# Fitting a helical minibinder to a DUF2891 family protein

The binder covers a largely helical surface of a DUF2891 family protein from Bacteroidota, where aromatic and aliphatic side chains lie among charged and polar ones. The 88-residue minibinder meets this surface with its second and third helices.

Target sequence: MKYYLAALLVTTSLCFSQQLTEVQAVALAKLPMKCLQQEYPNKLSQMLADSTELAGPKTLHPAFYGCFDWHSSVHGHWSLVYLLNRFPNLAGREEIINKLKINLSKENIAQEIAYLNKKPL

Starting binder: QRRRREEFEARINRLRQRWEELRASGFGPSERSARREIMIDMLELMLDLWEDADEDEDDDEFIDRIQEALDLLFEFLMASAEEAAEAQ

Structure prediction before any mutation:
């Protein structure tokens, strides 16, 4: 749990470095590539009125369910996009882009919006 | 396409301004509704960028298109994380 958050924060700091190398970029991409589609473990901060509101992390947050919670998921997506822009020939580029397209699909983003309209942060 | 890009940039700037105003007023319970609305508007921008894609869009265009929305969302989350850390 805290490891994902700490690792993503380190990735963010290194991404702002002016001396980031491609070897470092490949290494930095490994954590988000692993966790963005890993539904568990997960921290859902949701009050349930009854059992009919029970649903899994991916059902509730189909774009941002990975990497433990939706905040870390957003960080992971951002990190991958940053690395892809900084390194146009980054090893694993196609695989990274495909994962981003799956998670950030129109349908998944629409469901995230629907969730926010029903459940205040 | 240039006109639509300018429209998106204007929306991004308005969201950034609303975000800064919210930061100045604090992140208390009374600002919860405003935070939710900003998050929804950020996601709607991302959705509109997705709807605006050409059928011929290549991967570089995809990355450029979503970067702007993710930058806004990330900036929002970084400020929220900093505030939580200060509360500890």
């Amino acid at each position: 749990m805290k490891y994902y958050l700490a690792a993503l924060l380190v990735t963010t700091s290194l991404c702002f470095s002016q001396q980031l190398t491609e070897v470092q970029a490949v290494a930095l991409a490994k954590l988000p590539m692993k966790c963005l589609q890993q539904e568990y473990p997960n921290k859902l901060s949701q009050m349930l009125a009854d059992s009919t509101e029970l649903a899994g992390p991916k059902t509730l947050h189909p774009a941002f369910y990975g990497c433990f919670d939706w905040h870390s998921s957003v960080h992971g997506h951002w990190s991958l996009v940053y690395l892809l822009n900084r390194f146009p020939n980054l090893a694993g580029r196609e695989e990274i882009i495909n994962k981003l397209k799956i998670n950030l699909s129109k349908e998944n983003i629409a469901q995230e919006i629907a969730y926010l309209n029903k459940k205040p942060l | 396409q240039r006109r639509r890009r300018e429209e998106f940039e204007a929306r991004i700037n308005r969201l950034r301004q609303r975000w800064e105003e919210l930061r100045a007023s604090g992140f208390g319970p009374s600002e919860r509704s405003a935070r939710r609305e900003i998050m929804i508007d950020m996601l709607e921008l991302m959705l509109d960028l997705w709807e605006d894609a050409d059928e011929d869009e290549d991967d570089d265009e995809f990355i450029d298109r979503i970067q702007e929305a993710l930058d806004l969302l990330f900036e929002f989350l970084m400020a929220s994380a900093e505030e939580a850390a200060e509360a500890q």

None of these binders has been made or assayed, so all structures and binding effects are predictions. Mutations always refer to the binder, and each variant is built on the best design so far, called the reference.

## W50M/D60Q

Binder W50 lies against target K101, L104, S105 and K106, while D60 forms a salt bridge with target R93. Carrying W50M/D60Q, the binder is predicted to bind better than the starting design, and it becomes the reference.

M50 touches target L104, S105 and I109, and Q60 hydrogen-bonds to target N85 and R93. The flexible methionine may fit more easily than a rigid indole, although the glutamine could equally explain the gain.

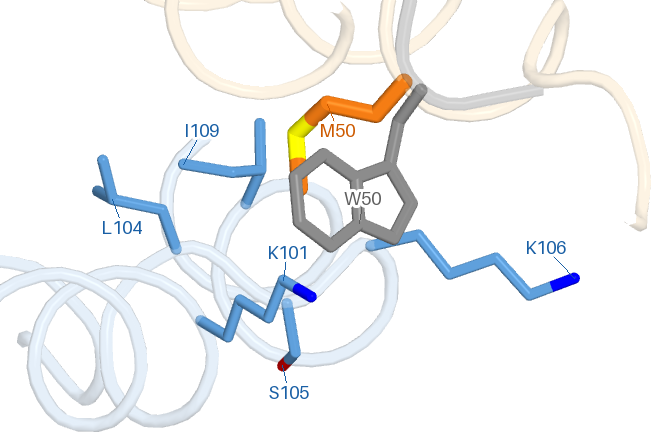
W50M near target K101, L104, S105, K106 and I109, with the old side chain gray, the new one orange and target residues blue. Only one of the repeated predictions is pictured each time, with dashes for its possible hydrogen bonds; the text counts only contacts that most of the models share.

## Q60K/I63Y/F74I

Binder Q60 hydrogen-bonds to target N85 and R93, I63 contacts target L84 and I97, and F74 meets target H75 and W78. As a result of Q60K/I63Y/F74I, predicted affinity falls sharply.

K60 loses those hydrogen bonds and may be repelled by target R93. Y63 adds target V81 and I74 adds target V74, so extra contacts need not mean a better fit.

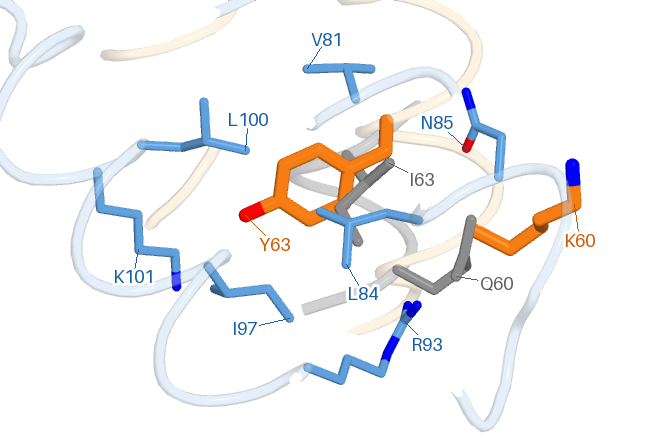
I63Y and Q60K near target V81, L84, N85, R93 and I97.

## L43F/L47I/D64T

Binder L43 touches target E112 and I113, L47 spans target K106, I109, A110 and I113, and D64 grazes target N85. At first look, L43F/L47I/D64T seems neutral for predicted binding, and the reference stays.

F43 extends to target F64, W70, I109 and L116, and T64 hydrogen-bonds to target N85, but I47 loses target I113. Gains and losses may cancel.

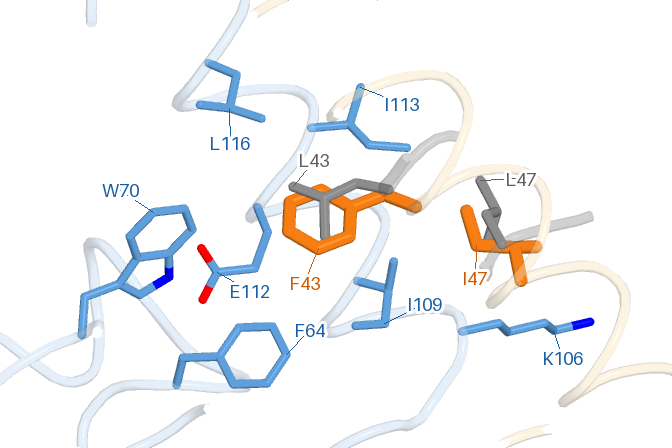
L43F and L47I near target F64, W70, K106, I109 and I113.

## E44L/E51K/L73N

Binder E44 contacts target I113, E51 lies against target K106, and L73 touches target F64, W70 and V74. With E44L/E51K/L73N, the modelled binder binds far worse than the reference.

L44 keeps its contact, but N73 has no lasting partner and K51 only brushes target K106. A polar amide facing a hydrophobic patch and a lysine facing a lysine are both plausible costs.

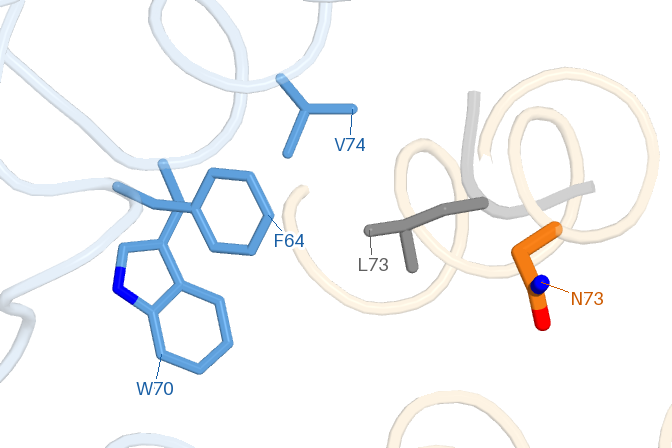
L73N near target F64, W70 and V74.

## Q60M/F62R/F74I

Binder Q60 bonds to target N85 and R93, F62 rests on target I97, L100 and K101, and F74 adjoins target H75 and W78. Following Q60M/F62R/F74I, computed affinity drops steeply.

M60 touches target N85 without hydrogen bonding, and R62 gives up the ring's contacts, perhaps repelled by target K101. I74 again adds target V74. Both variants containing F74I fare badly, but both also replace Q60, so the cause is unresolved.

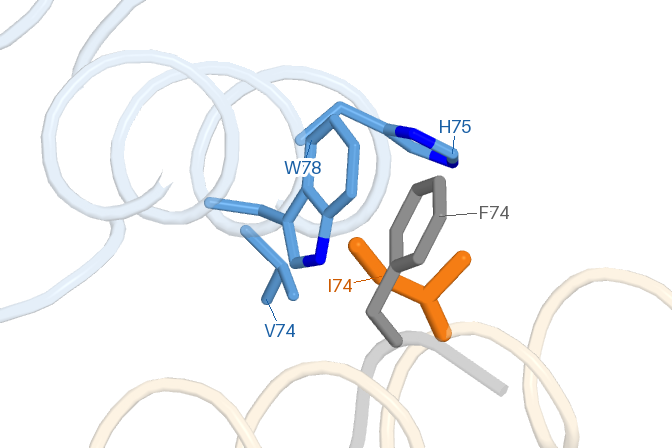
F74I near target V74, H75 and W78.

## L47I/I63E/L77I

Binder L47 covers target K106, I109, A110 and I113, I63 meets target L84 and I97, and L77 contacts target W70, H71 and V74. L47I/I63E/L77I appears to hurt predicted binding severely.

E63 gains a salt bridge with target R93 but loses target I97. I47 again loses target I113, while I77 keeps the leucine's partners. Since L47I also occurs in a neutral variant, suspicion falls on the charge at the hydrophobic site, or on β-branching at position 77.

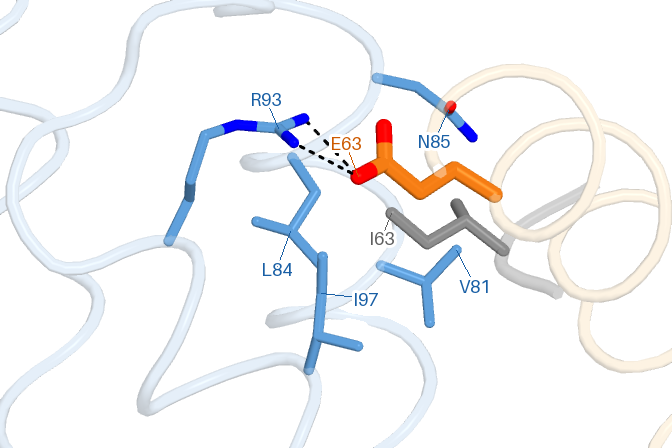
I63E near target V81, L84, N85, R93 and I97.

## E44W/Q67F/L70F

Binder E44 touches target I113, and Q67 contacts target V81 and hydrogen-bonds to target N85. Binder L70 sits against target H77, W78 and V81. Bearing E44W/Q67F/L70F, the binder is expected to bind much worse than the reference.

W44 finds no new partner, F67 adds target Y82, and F70 adds target F64 and L104. However, binder positions 60 and 67 both lose their hydrogen bonds to target N85. The rings may be too bulky for this part of the interface.

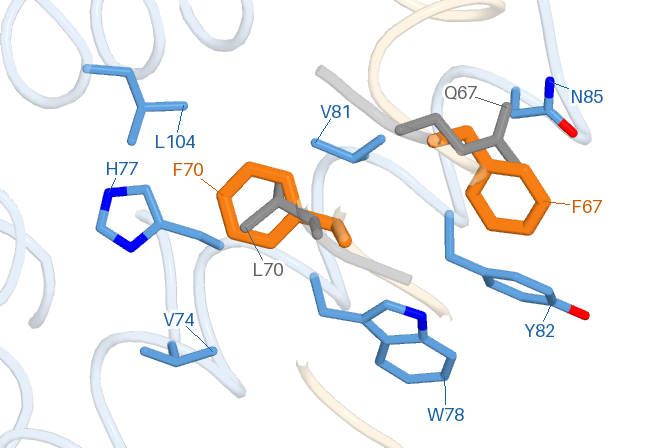
L70F and Q67F near target H77, W78, V81, Y82, N85 and L104.

## E51R/D59F

Binder E51 adjoins target K106, while D59 touches target I97 and forms a salt bridge with target K101. As a result of E51R/D59F, predicted affinity decreases.

R51 and F59 still touch their respective lysines, but the bridge is gone and binder F62 loses target L100 and K101. Removing acids beside these positive charges probably costs more than a new bridge from binder D54 to target K106 repays.

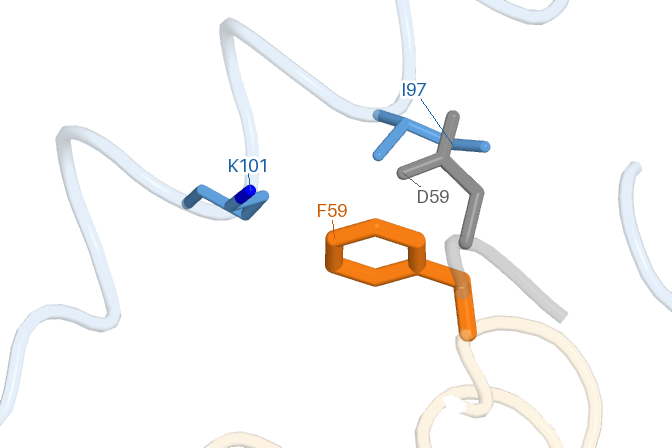
D59F near target I97 and K101.

## L47Y/I63L/Q67E

Binder L47 contacts target K106, I109, A110 and I113, I63 touches target L84 and I97, and Q67 meets target V81 and N85. L47Y/I63L/Q67E seems to help predicted binding, and this variant becomes the reference.

Y47 keeps only target K106 and A110. L63 stays hydrophobic, adding target V81 and a backbone hydrogen bond with target N85. E67 retains the hydrogen bond to target N85 and gains a salt bridge with target R86. Better shape and charge matching on the third helix may explain the gain, though no mutation is tested alone.

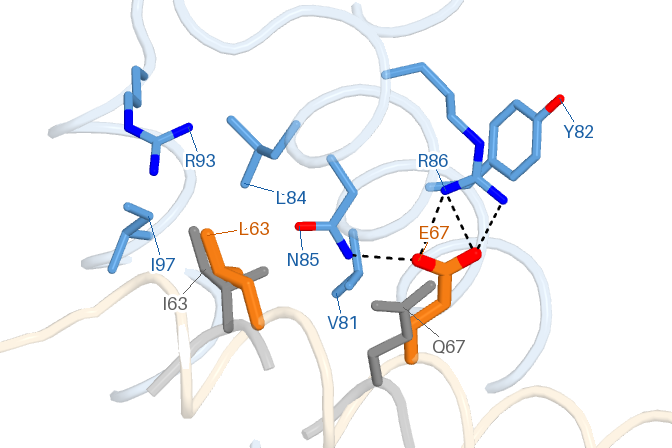
I63L and Q67E near target V81, L84, N85, R86 and I97.

## M39I/I66L/E83A

Binder M39 touches target W70, L116 and L121, I66 contacts target V81 and L104, and E83 has no stable target partner. Carrying M39I/I66L/E83A, the binder is predicted to bind better than the reference, which it replaces.

I39 merely grazes target L116, L66 keeps the same partners, and A83 makes no lasting contact. These contacts do not explain the gain. Leucine and alanine favor helices, so the third helix may be steadier.

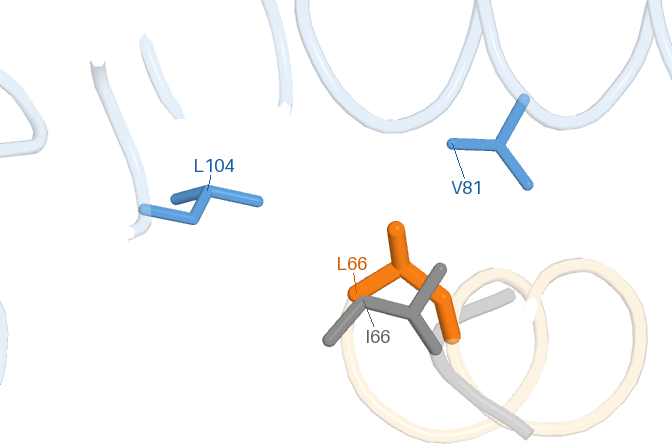
I66L near target V81 and L104.

## Y47W/L63N/D71L

Binder Y47 lies against target K106 and A110, L63 against target V81, L84 and I97, and D71 only lightly against target W78. With Y47W/L63N/D71L, modelled affinity decreases.

W47 adds target I109 and a hydrogen bond to the backbone of target K106, and L71 settles against target W78. N63 keeps just the backbone bond with target N85, so its lost hydrophobic packing likely outweighs those additions.

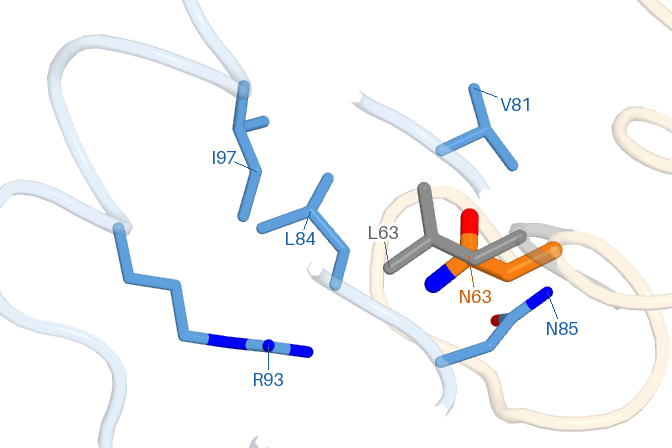
L63N near target V81, L84, N85 and I97.

## L43A/Y47L/E51V

Binder L43 meets target E112 and I113, Y47 meets target K106 and A110, and E51 touches target K106. L43A/Y47L/E51V looks harmful to predicted binding.

A43 retains only target I113, L47 trades target A110 for I109 and I113, and V51 stays beside target K106 without a complementary charge. Reduced coverage or the missing acid could be responsible.

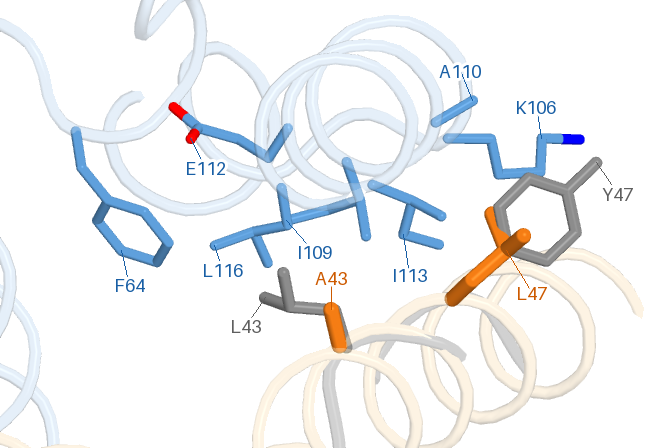
Y47L and L43A near target K106, I109, A110, E112 and I113.

## I40A/E51Y/L70S

Binder I40 contacts target L116, E51 contacts target K106, and L70 contacts target H77 and W78. Carrying I40A/E51Y/L70S, the binder is expected to bind worse than the reference.

A40 only skims the target, S70 loses target H77, and Y51 remains against target K106. The two smaller side chains probably leave hydrophobic surface poorly covered.

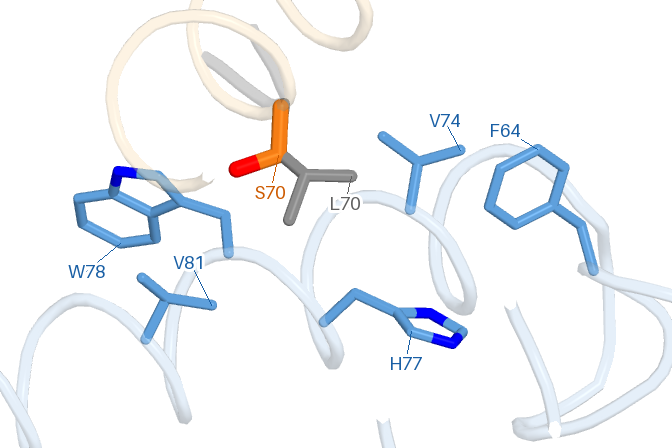
L70S near target H77, W78 and V81.

## R36Y/A53G/L70Y

Binder R36 touches target L116 and L121, A53 brushes target K101, and L70 rests on target H77 and W78. As a result of R36Y/A53G/L70Y, computed affinity decreases greatly.

Y36 adds target K119, and Y70 adds target V74 and L104, but binder L63, E67 and L73 each lose contact with part of the target. A ring at position 70 may crowd its neighbors, while G53, with no steady partner, may loosen the second helix.

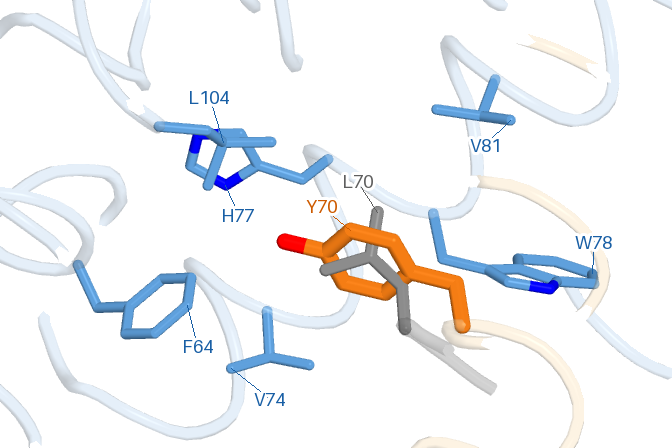
L70Y near target V74, H77, W78 and L104.

## L15V/D59E

Binder L15, in the first helix, has no lasting target contact, and D59 now only grazes target R93, I97 and K101. L15V/D59E seems to hurt predicted binding.

E59 forms a salt bridge with target R93 and contacts target I97, while V15 stays off the interface. The contacts leave the decline unexplained, though valine may disturb the binder's own fold.

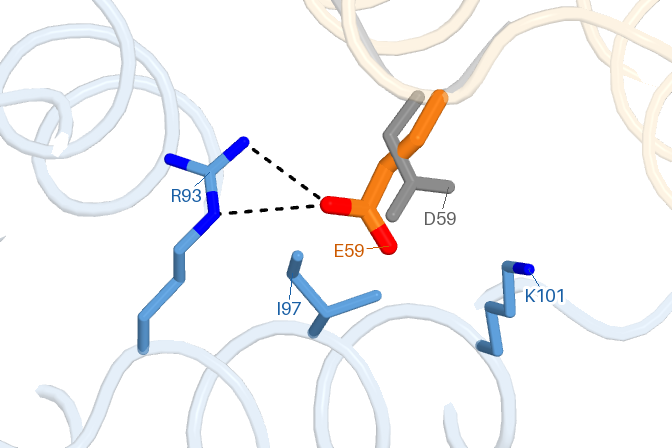
D59E near target R93, I97 and K101.

## E44R/L70K/D71E

Binder E44 and D71 lightly touch target I113 and W78, respectively, and L70 contacts target H77 and W78. With E44R/L70K/D71E, the binder is predicted to bind far worse than the reference.

R44 remains marginal, E71 has no steady partner, and K70 trades target H77 for V81. Placing a charge among largely nonpolar side chains is the likeliest penalty.

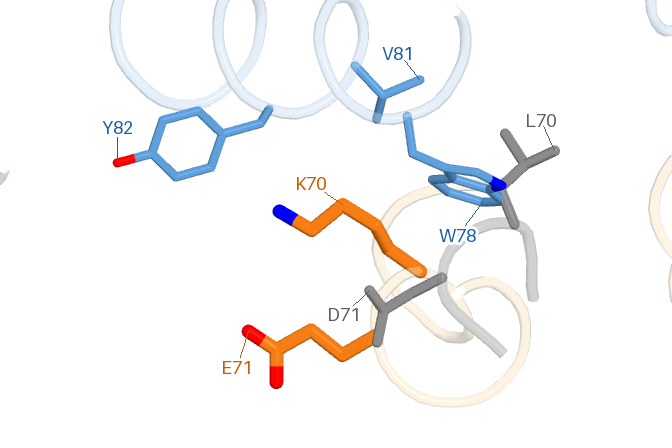
L70K and D71E near target W78, V81 and Y82, with the old binder laid onto the new pose.

## The best design

The best design combines W50M/D60Q, L47Y/I63L/Q67E and M39I/I66L/E83A. It is predicted to bind far better than the starting binder, and its interface is modelled with confidence.

Final binder: QRRRREEFEARINRLRQRWEELRASGFGPSERSARREIIIDMLELMYDLMEDADEDEDDQEFLDRLEEALDLLFEFLMASAEAAAEAQ

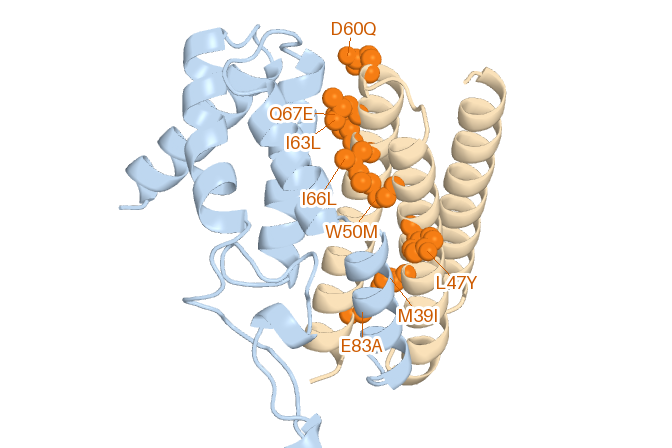
The final complex, with the target pale blue, the binder pale orange and side chains that differ from the start as orange spheres.

## What this target wants

The predictions favor a hydrophobic face on the third helix: binder L63 and L66 around target V81, L70 against target H77 and W78, and L73, F74 and L77 around target V74. Binder F62 rests against target K101. On the second helix, binder I40, L43, Y47 and M50 cover the target from L116 back to K101.

Around this core, they favor hydrogen-bonding side chains at binder positions 60 and 67, facing target N85, and acids at 51 and 54, beside target K106.

They disfavor polar or aromatic replacements at binder position 63, asparagine at 73, alanine at 40 or 43, and positive charges facing the target's lysines and arginines. At position 70, variants with aromatic, small polar or charged side chains all fare worse than those with leucine. Because mutations are always combined, these preferences are inferences, but they repeatedly point to suitable size and chemistry over added contacts.